# An antibody Fv against a bacterial cyclophilin-like protein

The starting design was an antibody Fv that sat across several strands and loops of a bacterial cyclophilin TM1367-like domain-containing protein. Every structure and binding effect described here was computed, not measured, and may be mistaken.

Target sequence: MKTITMTTGAQTFEIELYDNPSAKALRQALPMDLSMSRWGGEYYGSISRRIPVHSEMTSWFKEGEVALWPDGNAFCIFFGPTPVSTDSRPKMASPGVPLGRIVRGSLEDLDAMGGSIRLTLT

Starting heavy (VH) and light (VL) chains: VH: QVQLQQWGAGLLKPSETLSLTCGVYGESLRLYKWSWVRQPPGKRLEWIGEIDYSGRTSYHPSLKSRVTISLDMSKNQFSLNLTSVTAADTAVYFCARIGPFFGQYMDPWGQGTLVTVSS VL: DIQMTQSPSFVSASVGDRVTITCRASQGIDDLLAWYQQKPGKAPKLVIYAASRLQSGVPSRFSGSGSGTEFTLTISSLQPEDFATYYCQHNFEGSSFGQGTKLEIK

Predicted complex (target, then binder):
Amino acid sequence: MKTITMTTGAQTFEIELYDNPSAKALRQALPMDLSMSRWGGEYYGSISRRIPVHSEMTSWFKEGEVALWPDGNAFCIFFGPTPVSTDSRPKMASPGVPLGRIVRGSLEDLDAMGGSIRLTLT
Amino acid sequence: QVQLQQWGAGLLKPSETLSLTCGVYGESLRLYKWSWVRQPPGKRLEWIGEIDYSGRTSYHPSLKSRVTISLDMSKNQFSLNLTSVTAADTAVYFCARIGPFFGQYMDPWGQGTLVTVSS
Amino acid sequence: DIQMTQSPSFVSASVGDRVTITCRASQGIDDLLAWYQQKPGKAPKLVIYAASRLQSGVPSRFSGSGSGTEFTLTISSLQPEDFATYYCQHNFEGSSFGQGTKLEIK
Repeated sequence: MKTITMTTGAQTFEIELYDNPSAKALRQALPMDLSMSRWGGEYYGSISRRIPVHSEMTSWFKEGEVALWPDGNAFCIFFGPTPVSTDSRPKMASPGVPLGRIVRGSLEDLDAMGGSIRLTLT
Repeated sequence: QVQLQQWGAGLLKPSETLSLTCGVYGESLRLYKWSWVRQPPGKRLEWIGEIDYSGRTSYHPSLKSRVTISLDMSKNQFSLNLTSVTAADTAVYFCARIGPFFGQYMDPWGQGTLVTVSS
Repeated sequence: DIQMTQSPSFVSASVGDRVTITCRASQGIDDLLAWYQQKPGKAPKLVIYAASRLQSGVPSRFSGSGSGTEFTLTISSLQPEDFATYYCQHNFEGSSFGQGTKLEIK
């Protein structure tokens, strides 16, 4: 079990990382602080360290999933459909690597947050 | 090629409501956020606020009580209302597109509308 | 609130000179900084985004650097069309602009 903590404001989330090389590389780069921007049902923020892409990619994600967006070297959090979604599922702007899922914390609290947030991964 | 064109009344009396509209041509409002910025004569640019495709807004704290930004998806337009204007609201007003990737930067901008609030 | 301070306020320079403009943020903003060029009577035009990325269509003599709180815009060889006012802008949770740097030809 590989679990990391995400905090933003007064809210704390637990993320269970998948067993893949990109998720491992992310965990090894912790701790990190990220400035996140909102895009529909998604927050994304550029990672200062390069995270290698070693895993199969997909464009469709589930609510509560976190992912790497290679085009921006960005950490992404999904909690609803994005502007490119064609149904209720989150869709990334271009293919990305699934990194894990939120197993503790409220997605409604994420959805209630504003256009920008600061978060810490530990 | 995307273009922003803006229109609205440029001369107001104190206490009136400033109302401007920005038309977006060449792309949908959906992928981006949309913003209003103003520039008083000889002064720096001042962000007023922004709106995303779902109607979520954020406003400058000093203007929050008087400002409303609205979006009309069917006309591919967004608008600015600023109530209870005074001479301090005299400025050139710009609309702008905020890109969603690599940060949130303003490109393109509308042509600007001078709004003068007379005494 | 994150405040942006530019220096210098004015630059007088000749065609061909190298010009550097500095922007300081009151708090760390990572690379969330843009530079705009504005000519009299015109809307601003994006030059640099994400601190160092050159906007499409902008000449390669423009470059940006910095992260955190200190940022620079550099024009490596000044051209007549570069006379304008330059603004930096942070784009995290709202936005604010620096006071501007007016670049004049000598």

Residues are numbered sequentially along each chain, and those labelled heavy or light belong to the antibody.

In CDR-H3, heavy Pro100 and Phe101 lay against target Trp39, with Phe101 also reaching Trp69 and Ala93. Heavy Arg30, Leu31 and Tyr53 gathered around target Pro83. From CDR-L3, light Phe92 covered target Ser35 and the strand from Ser116 to Arg118.

Each trial modified the best design so far, called the parent, and was compared with it.

## The CDR3 loops and their neighbours

The first trial combined heavy Gln104→Asn with light Glu93→Leu. The glutamine had rested on target Ser37, and the glutamate's backbone had hydrogen-bonded to Ser116. Predicted binding improved, making this the new parent. Asn104 formed a hydrogen bond with Ser37, while Leu93 kept the backbone bond and added packing against Ser116. Either gain could have been responsible.

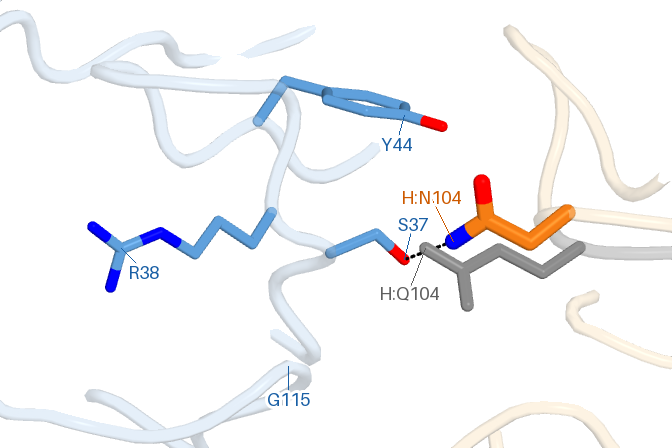
Heavy Gln104→Asn near target Ser37 and Tyr44, with the old side chain gray, the new one orange and target residues blue. Only one of the repeated predictions is pictured each time, with dashes for its possible hydrogen bonds; the text goes by what most predictions agree on, which may be fewer bonds.

Next came heavy Phe102→Ile and light Leu93→Asp, replacing residues that packed on target Trp69 and Ser116, respectively. The calculation disfavored the pair. Ile102 only grazed Tyr44 and Trp69, and Asp93 lost the backbone bond and most of its contact with Ser116. Looser packing at either site was a plausible cause.

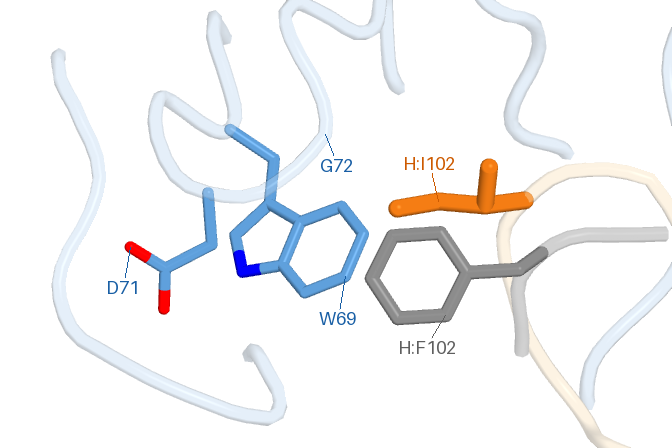
Heavy Phe102→Ile beside target Trp69, Asp71 and Gly72.

Light Leu32→Ile altered a CDR-L1 residue that just brushed target Ser35. It was predicted to be advantageous and was carried forward. The isoleucine lightly touched both Ser35 and Ser37. Branching closer to the backbone may have suited this spot, though such faint contacts explain little.

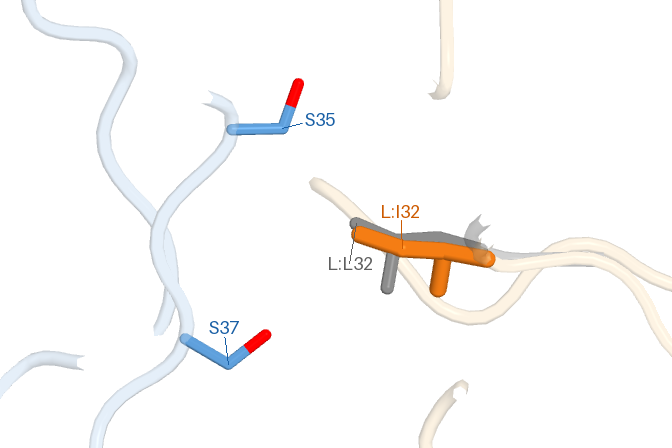
Light Leu32→Ile near target Ser35 and Ser37.

Heavy Pro100→Ile was paired with light Leu93→Gln. The proline had packed on target Trp39 and made a backbone hydrogen bond to Tyr44, while the leucine lay against Ser116. Predicted binding was greatly reduced. Gln93 preserved the leucine's contacts and Ile100 still met Trp39, but the Tyr44 bond disappeared, as did one between light Gln27 and target Arg118. Proline's ring may have helped shape CDR-H3, although its effect was not isolated.

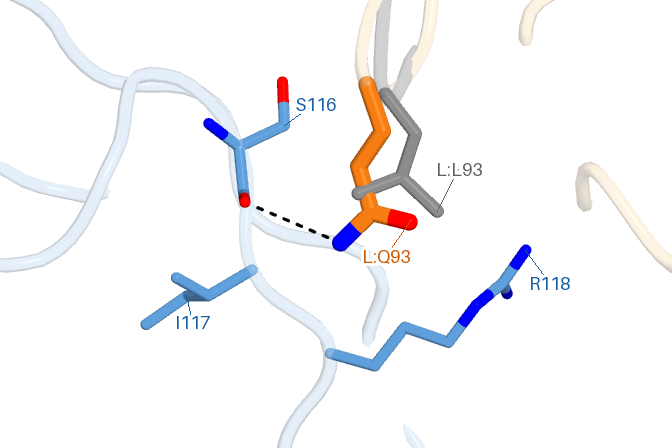
Light Leu93→Gln beside target Ser116, Ile117 and Arg118.

Heavy Phe101→Tyr and light Phe92→Tyr each added a hydroxyl to a ring. Phe101 sat among target Trp39, Tyr44, Trp69 and Ala93, and Phe92 spanned Ser35, Met36 and Ser116 to Arg118. The pair was predicted to be severely damaging, and the complex could not be modelled reliably. A buried hydroxyl needs room and a bonding partner, which either site might have failed to provide.

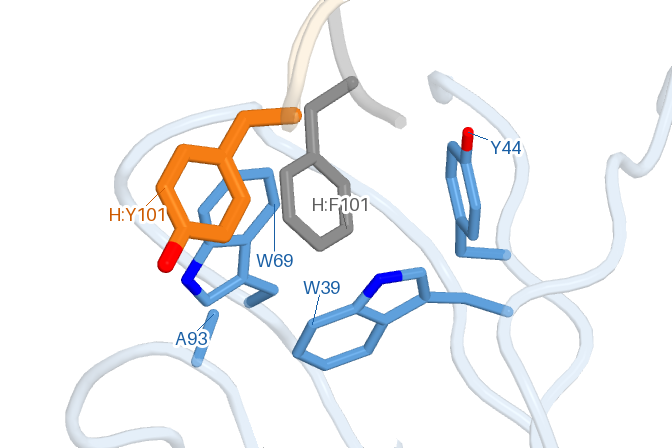
Heavy Phe101→Tyr, overlaid on the parent's pose, among target Trp39, Tyr44, Trp69 and Ala93.

## Polar contacts around the site

Heavy Arg30→Asp and light Asp30→Arg reversed a charge on each chain. The arginine had hydrogen-bonded to the backbone of target Pro83, and the aspartate had packed on Ser35, bonding to its side chain and backbone. The calculation strongly disfavored this variant and found no convincing placement for it. Aspartate cannot ordinarily donate a hydrogen bond as arginine does, and the new light-chain arginine may have been repelled by target Arg118.

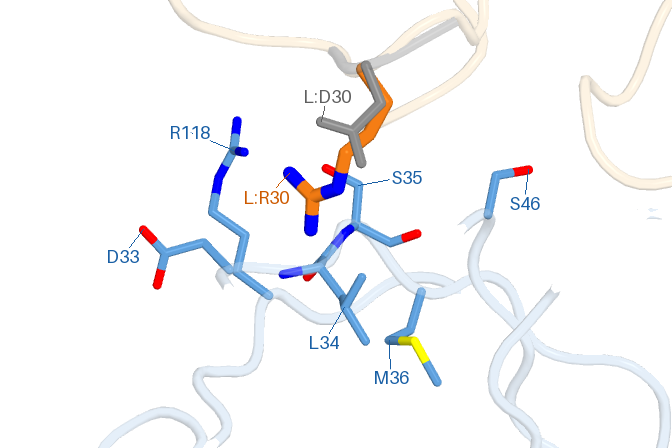
Light Asp30→Arg, overlaid on the parent's pose, near target Ser35, Ser46 and Arg118.

Heavy Asn104→Val replaced an amide that hydrogen-bonded to target Ser37 and Tyr44 in the parent. This was predicted to impair binding. Valine made only glancing contact with both, and heavy Phe101 lost its packing on Tyr44, though heavy Phe102 gained contact with Gly72. The two target hydroxyls apparently preferred a polar partner.

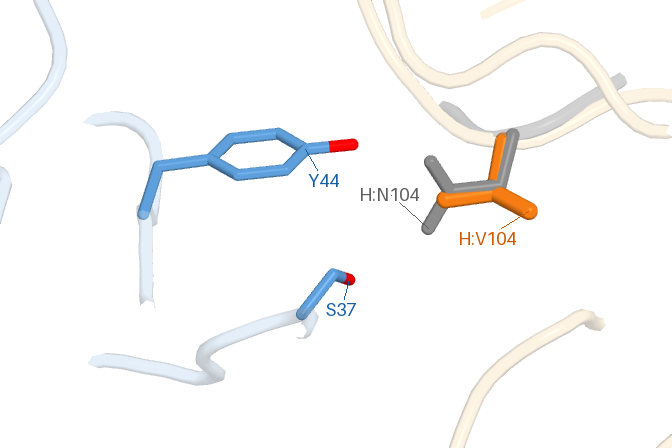
Heavy Asn104→Val beside target Ser37 and Tyr44.

In CDR-H2, heavy Arg56→Lys changed a residue that lay against target Arg38 despite their shared positive charge. Predicted binding was reduced. Lysine stayed beside Arg38, added packing on Gly114 and hydrogen-bonded to the Met113 backbone, so the extra contacts did not account for the result. Perhaps arginine's flat, diffusely charged tip tolerates a neighbouring arginine better.

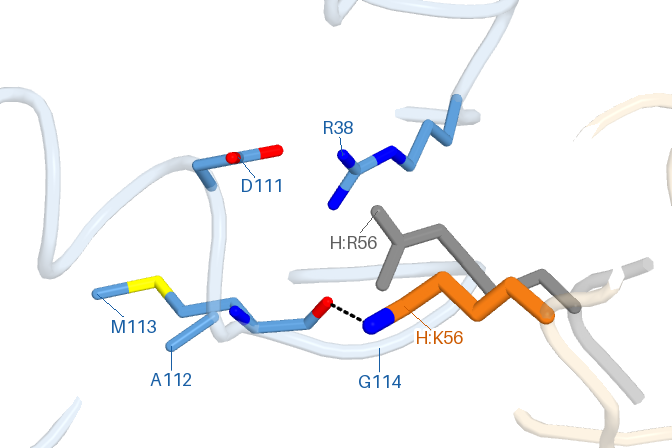
Heavy Arg56→Lys near target Arg38, Met113 and Gly114.

Heavy Arg30→Leu was a single substitution at the CDR-H1 residue bonded to the backbone of target Pro83. Predicted binding fell sharply, and no dependable binding arrangement emerged. Like the earlier aspartate, leucine has no side-chain donor for a backbone carbonyl. This suggested that the arginine's reach and hydrogen bond helped position the antibody.

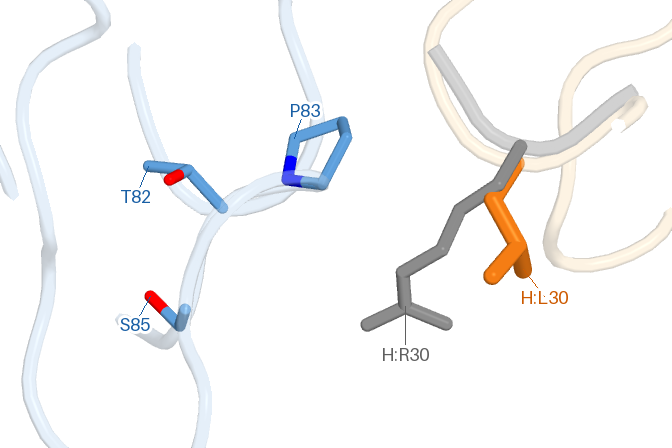
Heavy Arg30→Leu, overlaid on the parent's pose, near target Thr82, Pro83 and Ser85.

## The aromatic patch and the CDR1 loops

Heavy Phe101→Tyr returned, this time with light Leu93→Gly, again changing the ring against target Trp39, Tyr44, Trp69 and Ala93 and the leucine against Ser116. The combination was predicted to impair binding greatly. Tyr101 kept its packing and gained hydrogen bonds to Glu42 and, through its backbone, Tyr44, while heavy Phe102 reached Gly72. However, Gly93 retained only its backbone bond, and the bonds from heavy Pro100 to Tyr44 and light Gln27 to Arg118 were lost. Tyrosine could therefore be accommodated in a model, and a loosened CDR-L3 may have contributed to the decline.

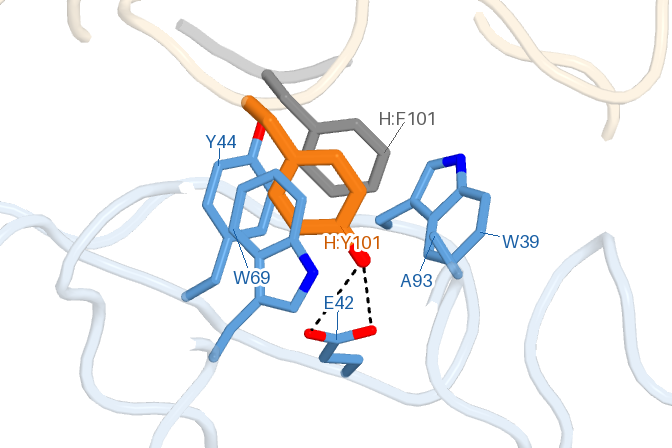
Heavy Phe101→Tyr among target Trp39, Glu42, Tyr44, Trp69 and Ala93.

Heavy Leu29→Phe accompanied light Asp30→Ser. The leucine had no persistent target contact, whereas the aspartate packed on and hydrogen-bonded to target Ser35. The calculation favored the pair, and both entered the parent. Phe29 also stayed off the target, and Ser30 merely skimmed Ser35 and Ser46, so the contacts offered no explanation. Phenylalanine might have supported CDR-H1 from within, or serine might have been less costly to strip of water than aspartate.

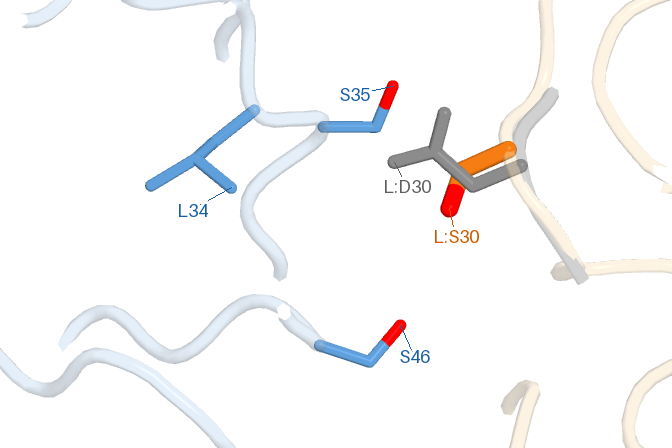
Light Asp30→Ser near target Leu34, Ser35 and Ser46.

## The two faces of the Ser35–Trp39 strand

Heavy Asn104→Tyr and light Phe92→Tyr changed the amide bonded to target Ser37 and Tyr44 and the ring lying on Ser35 and Ser116 to Arg118. Predicted binding was far poorer, with the antibody's position left uncertain. Tyrosine may have been too bulky for the asparagine's place. Light Tyr92 had also appeared in an earlier unresolved complex, but was never tested alone.

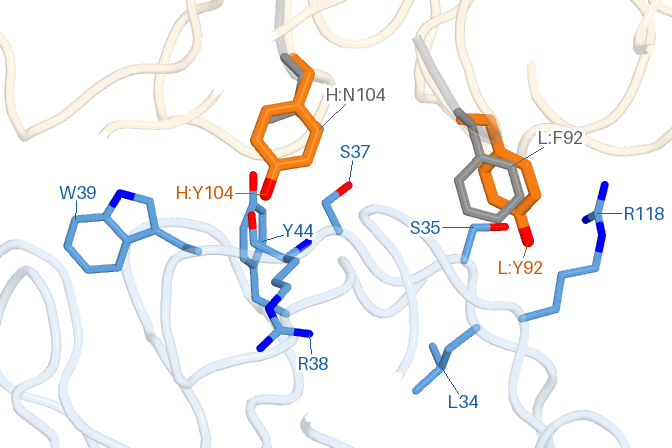
Light Phe92→Tyr and heavy Asn104→Tyr, overlaid on the parent's pose, near target Ser35, Ser37, Tyr44 and Arg118.

Leucine was then placed at two sites, as heavy Pro100→Leu and light Phe92→Leu. The proline had engaged target Trp39 and Tyr44, and the phenylalanine had bridged from Ser35 to Ser116, Ile117 and Arg118. This was predicted to be highly damaging. Leu100 kept Trp39 but lost the Tyr44 bond, as isoleucine had. Leu92 held only Ser35, and new packing of light Leu93 on Ile117 apparently did not compensate.

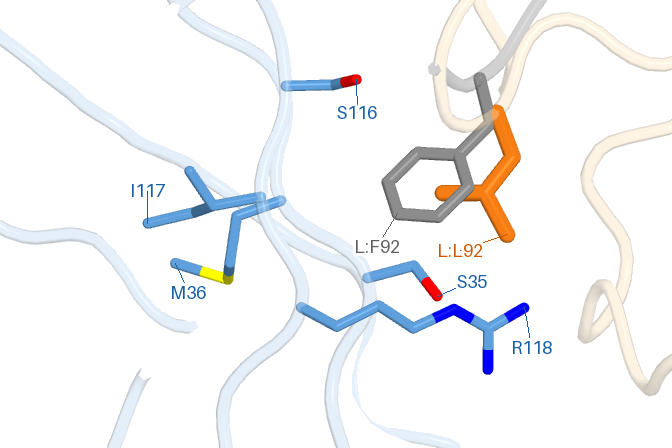
Light Phe92→Leu beside target Ser35, Met36 and Ser116 to Arg118.

## The heavy loop backbones

Heavy Ser28→Pro in CDR-H1 and heavy Gly99→Val in CDR-H3 replaced residues with no sustained target contact. Together they were predicted to improve binding, and the variant became the parent. Neither new residue engaged the target. Both restrict backbone motion more than the residues they replaced, so either may have steadied a loop in its binding shape.

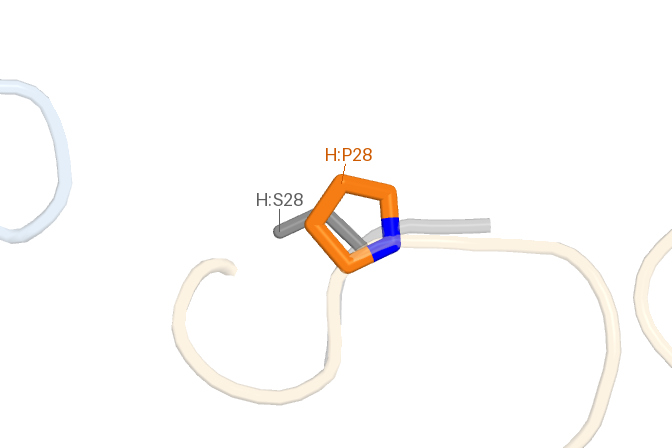
Heavy Ser28→Pro, with no target residue near enough to be drawn.

## The light-chain edge and the CDR-H3 tip

Light Phe92→Leu was revisited alongside light Leu93→Met. Between them, the original residues covered target Ser35, Met36 and Ser116 to Arg118. Predicted binding dropped steeply. Leu92 again reached only Ser35, while Met93 kept the Ser116 backbone bond but shifted its packing to Arg118. The repeated loss of coverage suggested that a broad ring was needed to span both strands.

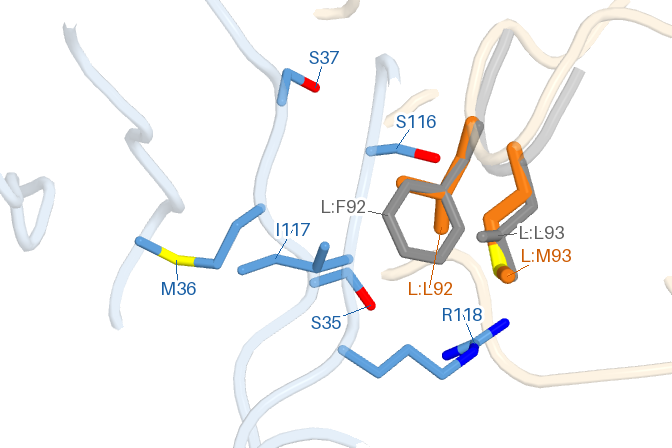
Light Phe92→Leu and Leu93→Met near target Ser35 to Ser37 and Ser116 to Arg118.

Heavy Phe101→Ile was combined with light Ser30→Arg. The phenylalanine packed on target Trp39, Tyr44, Trp69 and Ala93, now with a backbone bond to Tyr44, while the serine hardly met Ser35 and Ser46. The pair was heavily disfavored by the calculation, which gave no trustworthy model of the complex. Isoleucine lacks a flat face for aromatic neighbours, but light Arg30 had also featured in an earlier unplaced variant, so either could have contributed.

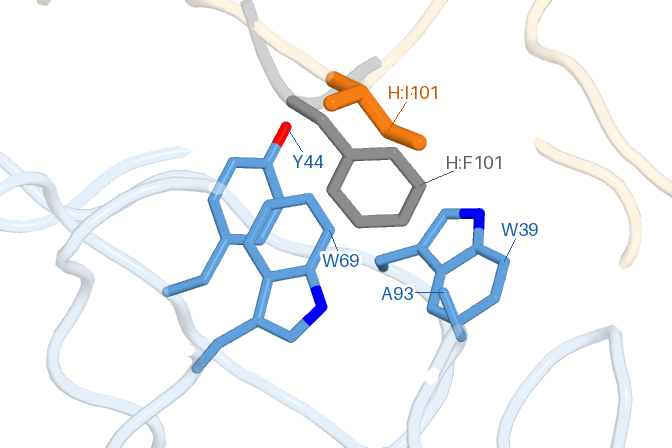
Heavy Phe101→Ile, overlaid on the parent's pose, among target Trp39, Tyr44, Trp69 and Ala93.

Light Asp31→Trp enlarged a CDR-L1 residue that made only slight contact with target Ser46. This substitution was predicted to impair binding severely. Tryptophan did pack on Ser46, so the contacts left the decline unexplained. A large hydrophobic ring may have been a poor match for this polar edge.

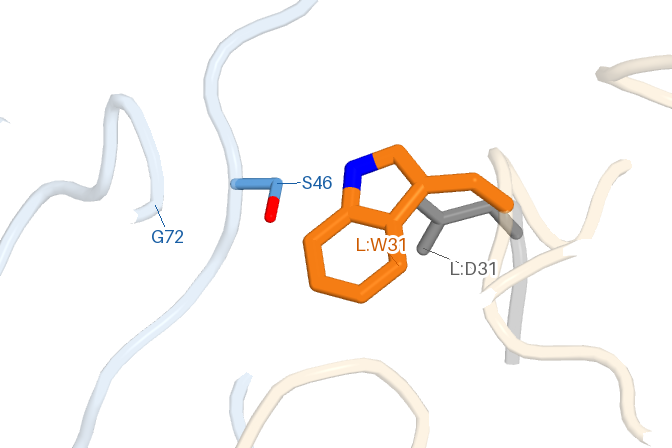
Light Asp31→Trp near target Ser46 and Gly72.

## What this target wants from a binder

The best design carried heavy Ser28→Pro, Leu29→Phe, Gly99→Val and Gln104→Asn, plus light Asp30→Ser, Leu32→Ile and Glu93→Leu. Its predicted binding was greatly improved over the start, and its interface was modelled with confidence.

Final sequences: VH: QVQLQQWGAGLLKPSETLSLTCGVYGEPFRLYKWSWVRQPPGKRLEWIGEIDYSGRTSYHPSLKSRVTISLDMSKNQFSLNLTSVTAADTAVYFCARIVPFFGNYMDPWGQGTLVTVSS VL: DIQMTQSPSFVSASVGDRVTITCRASQGISDILAWYQQKPGKAPKLVIYAASRLQSGVPSRFSGSGSGTEFTLTISSLQPEDFATYYCQHNFLGSSFGQGTKLEIK

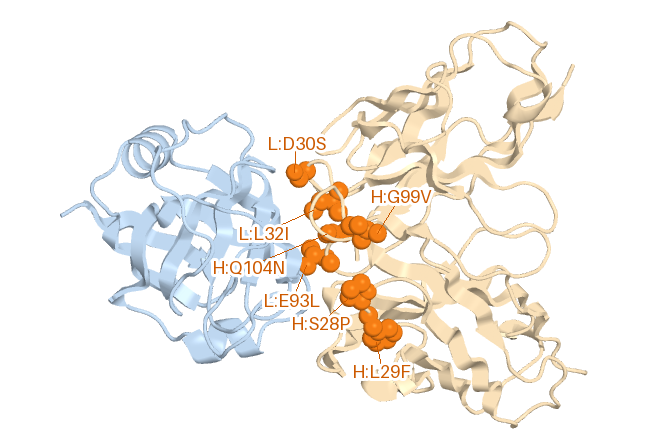
The final complex, with the target pale blue, the antibody pale orange and side chains that differ from the start as orange spheres.

The predictions favored phenylalanine at heavy 101 against the target's Trp39, Tyr44 and Trp69 patch, flanked by heavy Pro100 and Phe102. They also favored light Phe92 bridging Ser35 to the Ser116–Arg118 strand, with light Leu93 beside it. These preferences came from paired substitutions, so individual contributions remained uncertain.

Single substitutions gave clearer support to heavy Arg30 as a long donor to the Pro83 backbone, heavy Asn104 as a compact polar partner for Ser37 and Tyr44, arginine over lysine at heavy 56, and isoleucine over leucine at light 32. Serine at light 30 and changes that may have steadied the heavy loops were favored as parts of pairs.

The calculations argued against trading the interface rings for aliphatic side chains or tyrosine, making heavy 30 or 104 hydrophobic, and placing arginine at light 30 or tryptophan at light 31. Added contacts alone were a poor guide to better predicted binding.